# Side-chain changes in a minibinder against a cystatin domain-containing protein

The target was a cystatin domain-containing protein from Amniota.

Target sequence: MAEIMPGGLTDPAPVTPKVQEIANKVKGQLEKKTGDNYSIFQVISYRTQVVSGTNYFIKVQHGDAATDYIHLRVFQALPCYGGGLELASYQLGKTRDDPIIYF

Starting binder sequence: ESREIKEKLLKIALEAQEAFDNPDDSEEMTRLRKEKMIKFFKELAKYPPDGWNKPLKKIENMSLEEFKKIKDGLEEYIRLFIEQIKNQLAQ

Structure prediction before any mutation:
């Protein structure tokens, strides 16, 4: 069953400048893995999960097509470990209405 | 029960947030903020996942100068933690 603290994702929230910055900082990591270049990389919404650090689950729009959405999982290390960002996982080909679900 | 645990963690996190909200940048206030974060991670270390012991030890061993450098990051982490636990308690 769910753990006491770190198992829950927050409710989806709209973009903030901080979350857009997080997405921008891992954009290059994503481009290297997918082999694409994303001229548009606009955060739509996100959810968080507090662990020994923070997982951000981010919906990003990279074009105008119905399937031009990506879900990112970005891990931010605790500040005592430097607070670095790592693209931990991603899901391509999402739609605007696809819910962000734990992955 | 898990609700009681979440309420206790929320109380401790709110105490830390209060210390961060204080505009005083003295060494004494920095020491208080560090003490509140140690209390916070000590409480978390009682519960799974077991990885909470490492952040506790890391912070305990920091100098005040090192801690001051990560103050803003810890303040944000506490804010996110409070948001998450409030959402869970509202369920």
């Amino acid at each position: 069953m769910a753990e006491i603290m770190p198992g829950g994702l927050t409710d989806p929230a709209p973009v903030t400048p901080k979350v857009q910055e997080i997405a921008n900082k891992v954009k290059g990591q994503l481009e290297k893995k997918t082999g694409d270049n994303y001229s548009i990389f606009q955060v739509i919404s996100y959810r968080t999960q507090v662990v020994s650090g923070t997982n951000y689950f981010i919906k990003v729009q990279h074009g105008d097509a119905a399937t031009d959405y990506i879900h990112l999982r970005v891990f931010q290390a605790l500040p005592c470990y430097g607070g670095g960002l790592e693209l931990a996982s991603y899901q391509l080909g999402k739609t605007r209405d696809d819910p962000i679900i734990y992955f | 029960e898990s609700r009681e645990i979440k309420e206790k963690l929320l109380k401790i996190a709110l105490e830390a947030q209060e210390a961060f909200d204080n505009p005083d940048d003295s060494e004494e206030m920095t020491r208080l903020r560090k003490e509140k974060m140690i209390k916070f991670f000590k409480e978390l270390a009682k519960y799974p996942p077991d990885g909470w012991n490492k952040p506790l030890k890391k912070i305990e061993n920091m100098s005040l100068e090192e801690f001051k450098k990560i103050k803003d990051g810890l303040e944000e982490y506490i804010r996110l933690f409070i948001e998450q636990i409030k959402n869970q308690l509202a369920q």

All structures and binding effects were predicted computationally rather than measured.

## 1. Ile5Lys and Pro55Trp

Binder Ile5, in helix 1, lay against target Ile4, and binder Pro55, in helix 3, against target Leu78. Following Ile5Lys and Pro55Trp, the binder was predicted to bind more weakly, and the starting design was kept. The variant could not be placed reliably. Either the new charge or the added bulk may have disturbed a nonpolar contact.

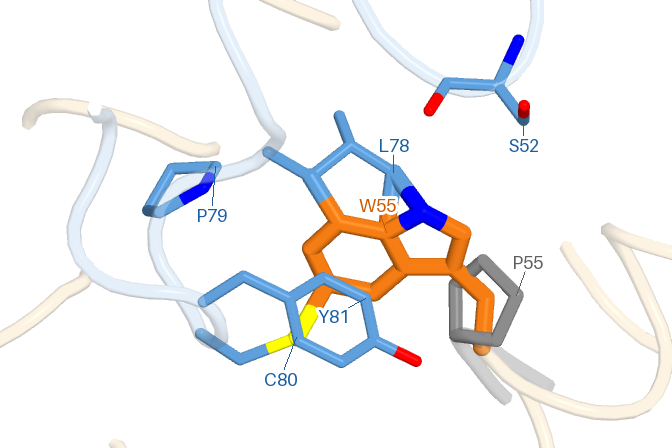
Pro55Trp near target Leu78, Cys80 and Tyr81, with the old side chain gray, the new one orange and target residues blue. Each close-up shows one of several predicted models, with close polar atoms joined by dashes; the text goes by what most predictions agree on, which may be fewer bonds.

## 2. Lys6Arg

Binder Lys6, in helix 1, only grazed target Ile4. The computed binding call for Lys6Arg was essentially no change, and it was not adopted. The arginine's contacts were uncertain, but exchanging one positive side chain for another at the periphery plausibly mattered little.

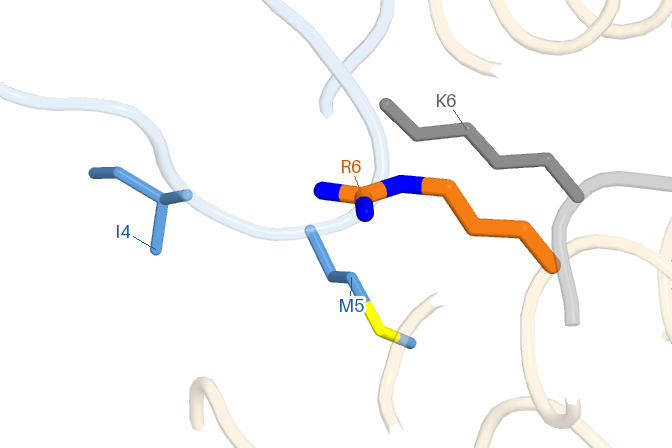
Lys6Arg beside target Ile4 and Met5.

## 3. Ile70Val and Gln84Phe

In binder helix 4, Ile70 rested on target Pro79 and Cys80, while Gln84 touched target Val50 and hydrogen-bonded to the backbone of target Met5 and Val50. The predicted effect of Ile70Val with Gln84Phe was weaker binding, so both were dropped. No dependable complex emerged. Valine has less reach and a phenylalanine side chain cannot make those hydrogen bonds, so either could have contributed.

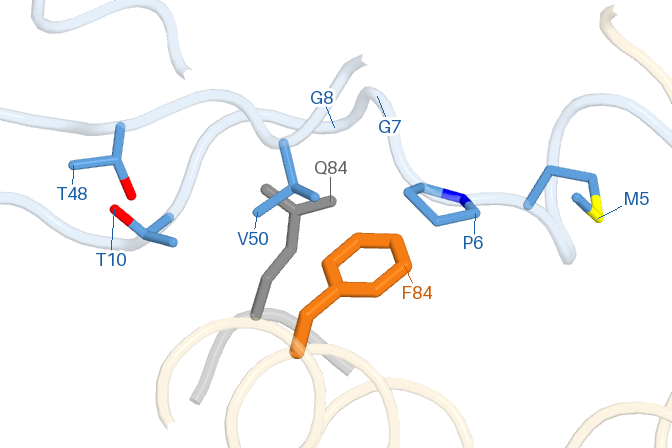
Gln84Phe among target Met5, Gly7, Thr10 and Val50.

## 4. Pro55Trp and Glu76Asp

Binder Pro55 contacted target Leu78, and binder Glu76, in helix 4, formed a salt bridge with target Lys18. Modelled affinity for Pro55Trp with Glu76Asp was compromised, and the starting design stood. The binding geometry was unresolved. Tryptophan at 55 had now appeared in two weaker variants, suggesting crowding, although the shorter aspartate might also have strained the salt bridge.

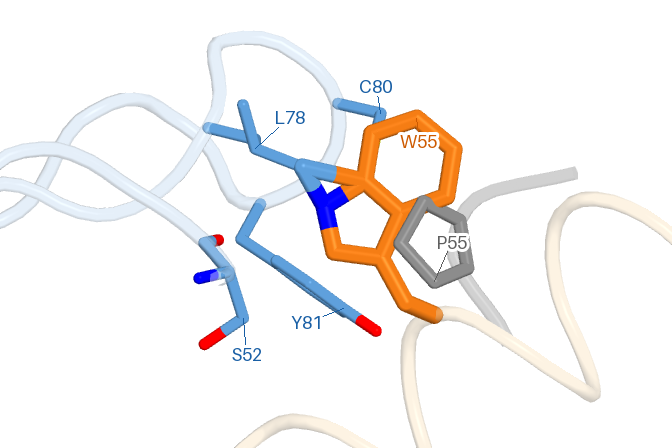
Pro55Trp with target Ser52, Leu78, Cys80 and Tyr81.

## 5. Asn87Gln

Binder Asn87, near the end of helix 4, scarcely reached target Thr10 and Asp11. In the Asn87Gln variant, the predicted interaction was greatly strengthened, making this the best design so far. Gln87 packed against both residues and hydrogen-bonded to the Asp11 backbone, while binder Gln84 gained contact with target Gln49. One extra methylene apparently brought the same amide within reach of the target loop.

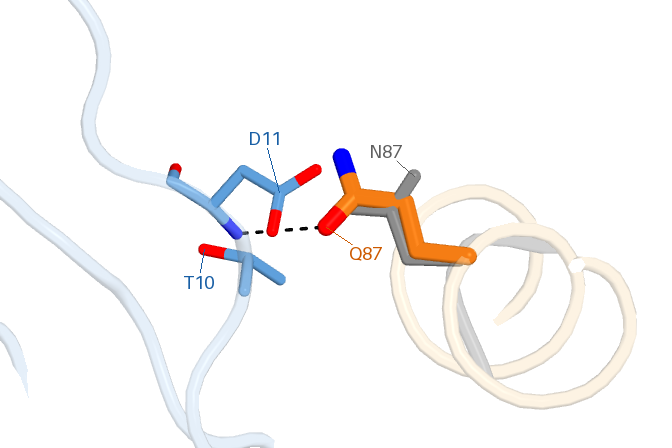
Asn87Gln beside target Thr10 and Asp11.

## 6. Ile59Leu and Gln87Ser

Binder Ile59, in helix 3, touched target Cys80, and the new Gln87 engaged target Thr10 and Asp11. Following Ile59Leu and Gln87Ser, the binder was expected to bind far more weakly, and neither was retained. Its position on the target was uncertain. Serine was probably too short to replace glutamine, though a cost from leucine's different branching could not be excluded.

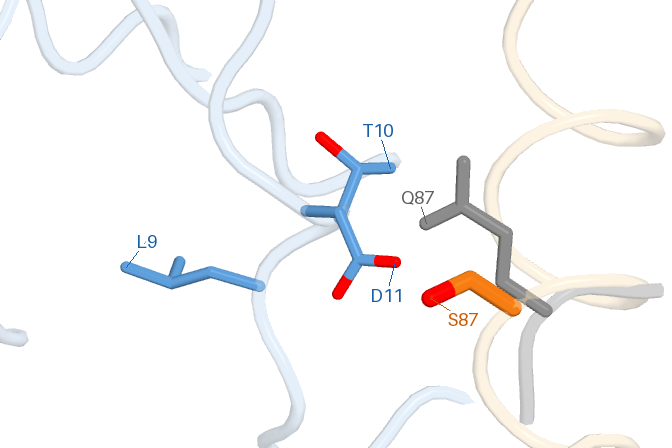
Gln87Ser near target Leu9, Thr10 and Asp11.

## 7. Lys6Phe

In the best design so far, binder Lys6 made no consistent target contact. The computed call for Lys6Phe was a loss of binding, so lysine stayed. Phe6 settled against target Met5, but binder Gln84 lost its contact with target Gln49. Unlike the conservative arginine, the ring may have gained a peripheral contact at the expense of the fit along helix 4.

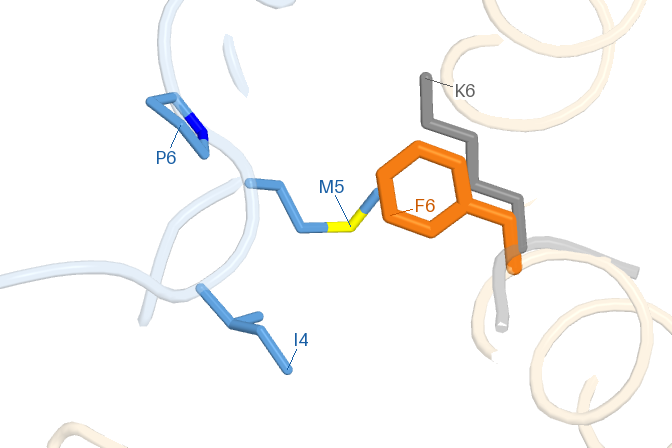
Lys6Phe alongside target Ile4, Met5 and Pro6.

## 8. Phe81Val

Binder Phe81, in helix 4, lay against target Val50. The predicted effect of Phe81Val was neither stronger nor weaker binding, and the change was not carried forward. Val81 still met Val50, and binder Pro49 picked up a contact with target Glu3. A smaller nonpolar side chain therefore seemed sufficient here.

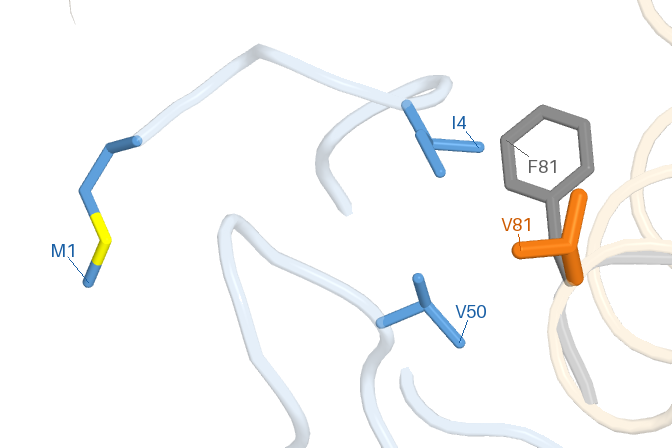
Phe81Val with target Met1, Ile4 and Val50.

## 9. Tyr47Phe and Ile70Thr

Binder Tyr47, in a loop, rested on target Ile4, and binder Ile70 on target Pro79 and Cys80. Predicted affinity for Tyr47Phe with Ile70Thr was reduced, and the pair was discarded. Phe47 only brushed Ile4, Thr70 kept Pro79 but lost Cys80, and binder Pro55 lost contact with target Tyr81. Thinner packing probably explained the decline, but it could not be assigned to either change alone.

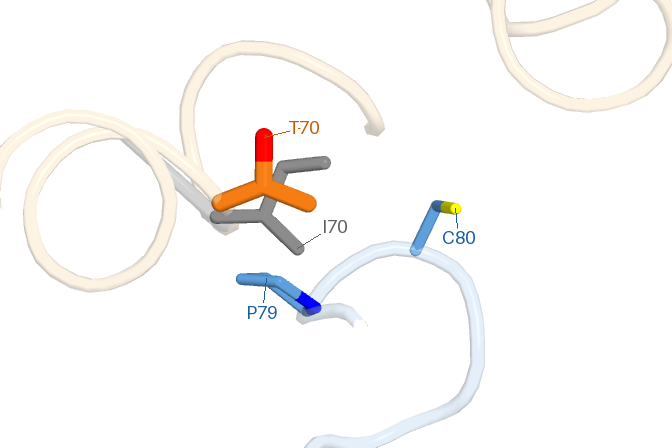
Ile70Thr next to target Pro79 and Cys80.

## 10. Pro55Met

Binder Pro55 sat against target Leu78 and Tyr81. In the Pro55Met variant, the modelled interaction was greatly weakened, so proline remained. No reliable arrangement was found for the complex. Consistent with both tryptophan variants, this single change suggested that the site needed proline's compact shape or its restraint on the backbone, beyond nonpolar character alone.

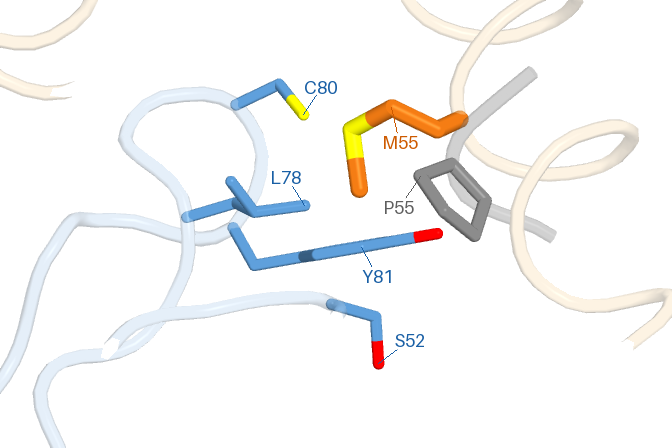
Pro55Met among target Ser52, Leu78, Cys80 and Tyr81.

## 11. Gly51Gln

Binder Gly51, in a loop, had no stable contact with the target. Following Gly51Gln, the binder was predicted to bind much more strongly, and it became the best design so far. Gln51 packed against target Ser52 and hydrogen-bonded to it through the binder backbone. Replacing glycine likely added contact surface and may also have steadied the loop.

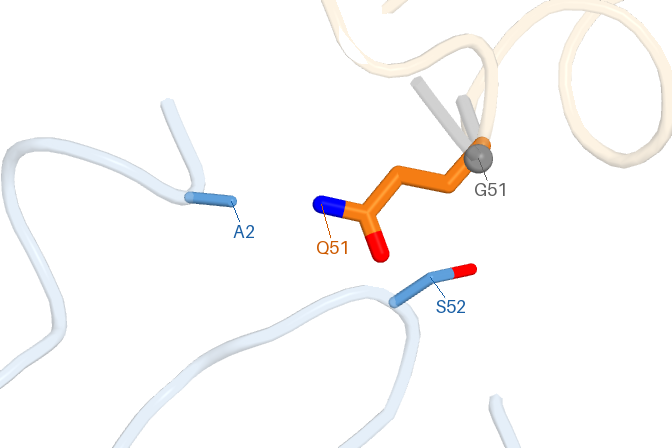
Gly51Gln near target Ala2 and Ser52.

## 12. Lys54Phe

Binder Lys54, in helix 3, made only glancing contact with target Tyr81. The computed binding call for Lys54Phe was a large loss, and it was rejected. Phe54 engaged that tyrosine no better, and binder Gln51 no longer packed against target Ser52. The ring may have disturbed the neighbouring binder loop, but the contacts did not explain so large an effect.

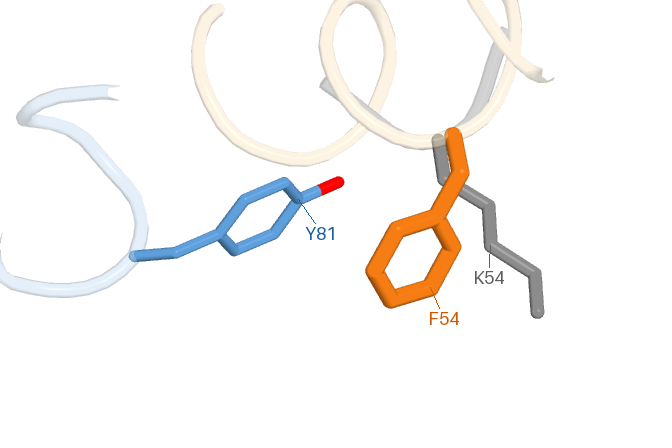
Lys54Phe beside target Tyr81.

## 13. Phe41Lys

Binder Phe41, in helix 2, lightly touched target Leu78. The predicted effect of Phe41Lys was much weaker binding, so phenylalanine was kept. The variant had no well-defined placement. Losing so marginal a contact seemed an insufficient cause, and the charge may instead have disrupted packing among the binder's own helices.

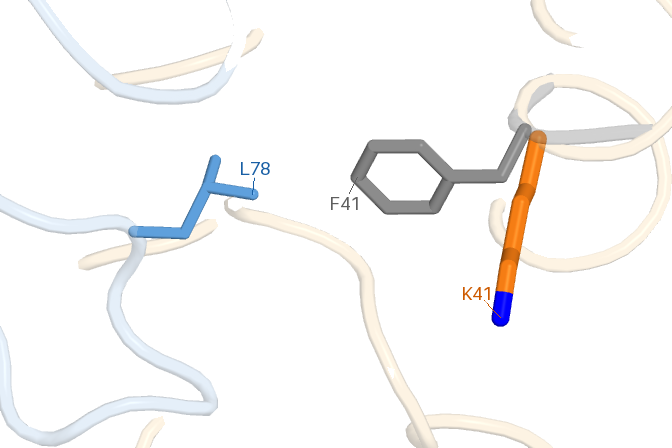
Phe41Lys, laid onto the earlier design's pose, near target Leu78.

## 14. Pro48Leu and Glu76Trp

Binder Pro48, in a loop, skimmed target Met1 and Ala2, and binder Glu76 now only just reached target Lys18. Modelled affinity for Pro48Leu with Glu76Trp was essentially unaltered, and neither was adopted. Leu48 remained marginal, whereas Trp76 lay against Lys18 and hydrogen-bonded to target Tyr56. Binder Trp52 exchanged target Val51 for Leu78, and binder Gln51 and Ile59 lost their packing against target Ser52 and Cys80, respectively. These gains and losses may have cancelled.

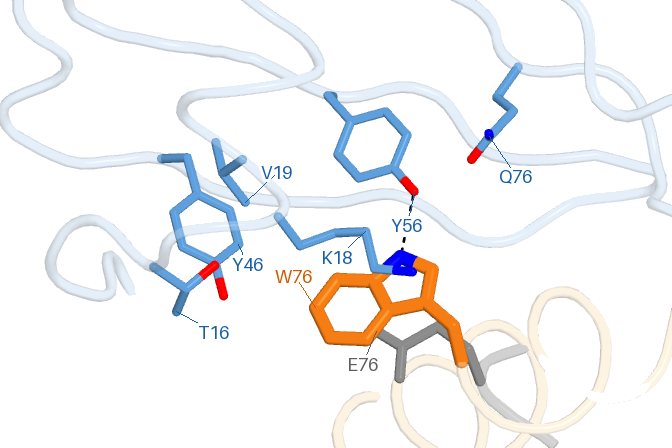
Glu76Trp among target Lys18, Val19, Tyr46 and Tyr56.

## 15. Tyr77Asn

Binder Tyr77, in helix 4, contacted target Val50, Gly53 and Leu78 and hydrogen-bonded to the backbone of target Val51. In the Tyr77Asn variant, the predicted interaction was severely weakened, and tyrosine was retained. New contacts could not be assigned with confidence. Asparagine presumably lacked both the ring surface to bridge two target segments and the length to reach the backbone.

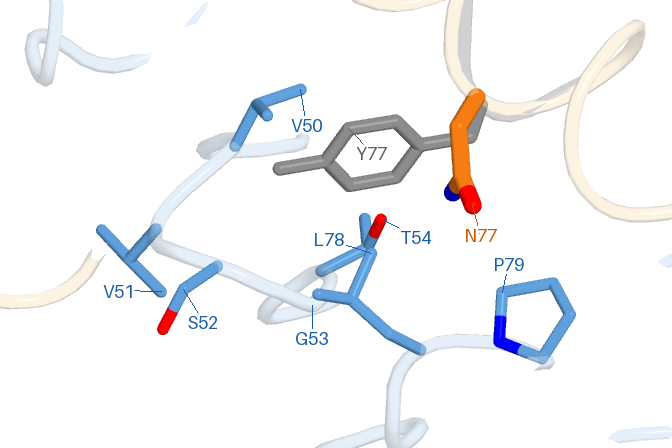
Tyr77Asn with target Val50, Val51, Gly53 and Leu78.

## 16. Phe81Tyr and Lys86Glu

In binder helix 4, Phe81 touched target Val50, while Lys86 had no persistent target partner. Following Phe81Tyr and Lys86Glu, the binder was predicted to bind more strongly, and both changes were kept. Binder Tyr81 still met Val50, and Glu86 gained no steady contact. The contacts thus did not explain the gain, and neither change could be credited alone.

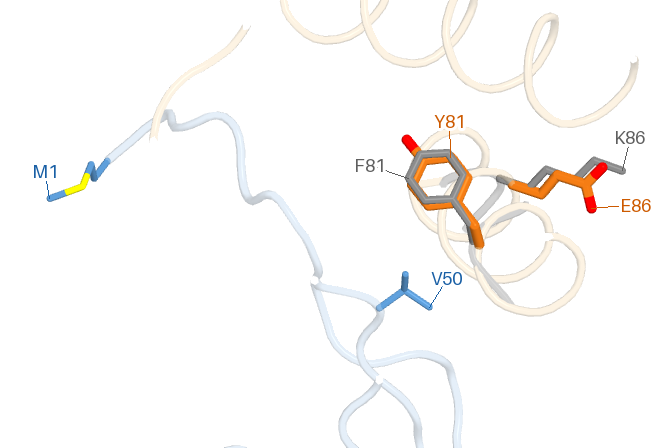
Phe81Tyr and Lys86Glu with target Met1 and Val50.

## The best design overall

The best design carried Gly51Gln, Phe81Tyr, Lys86Glu and Asn87Gln. Its interface was modelled with confidence, and its predicted binding was far stronger than that of the starting design.

Final binder sequence: ESREIKEKLLKIALEAQEAFDNPDDSEEMTRLRKEKMIKFFKELAKYPPDQWNKPLKKIENMSLEEFKKIKDGLEEYIRLYIEQIEQQLAQ

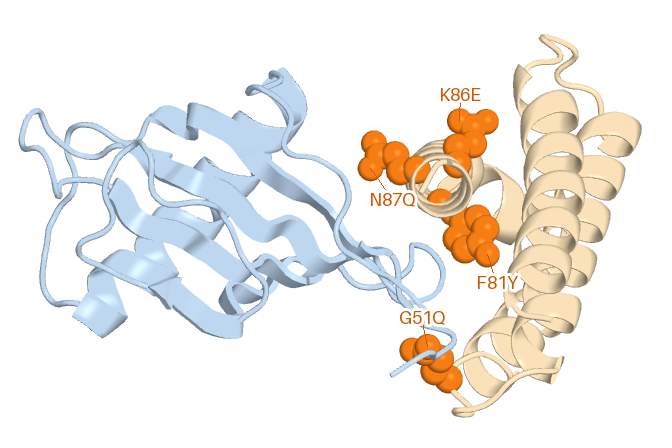
The final complex, with the target pale blue, the binder pale orange and side chains that differ from the start as orange spheres.

## What the target wants from a binder

The predictions favored nonpolar packing over two target segments, Val50 to Gly53 and Leu78 to Tyr81. Binder Tyr77 bridged them with an aromatic ring and a hydrogen bond to the target backbone. Binder Trp52 and Tyr81 covered the first segment, although valine served about as well as phenylalanine at binder position 81. The second was held by the binder's compact Pro55, together with its Lys58, Ile59, Met62, Ile70 and Leu74.

Around this core, the predictions favored polar side chains with enough reach. The two large gains came from glutamine at binder position 51, against target Ser52, and at position 87, against target Thr10 and Asp11. Binder Gln84 added a hydrogen bond to the target Val50 backbone. Binder Glu76 formed a salt bridge with target Lys18, though tryptophan was tolerated there in a paired change.

The predictions disfavored a longer side chain at binder position 55, a short polar one at 77, lysine at 41, and phenylalanine in place of lysine at 6 or 54. Shrinking binder Ile70 or Gln87, or replacing Gln84 with phenylalanine, also looked unfavorable, but only on the evidence of paired changes.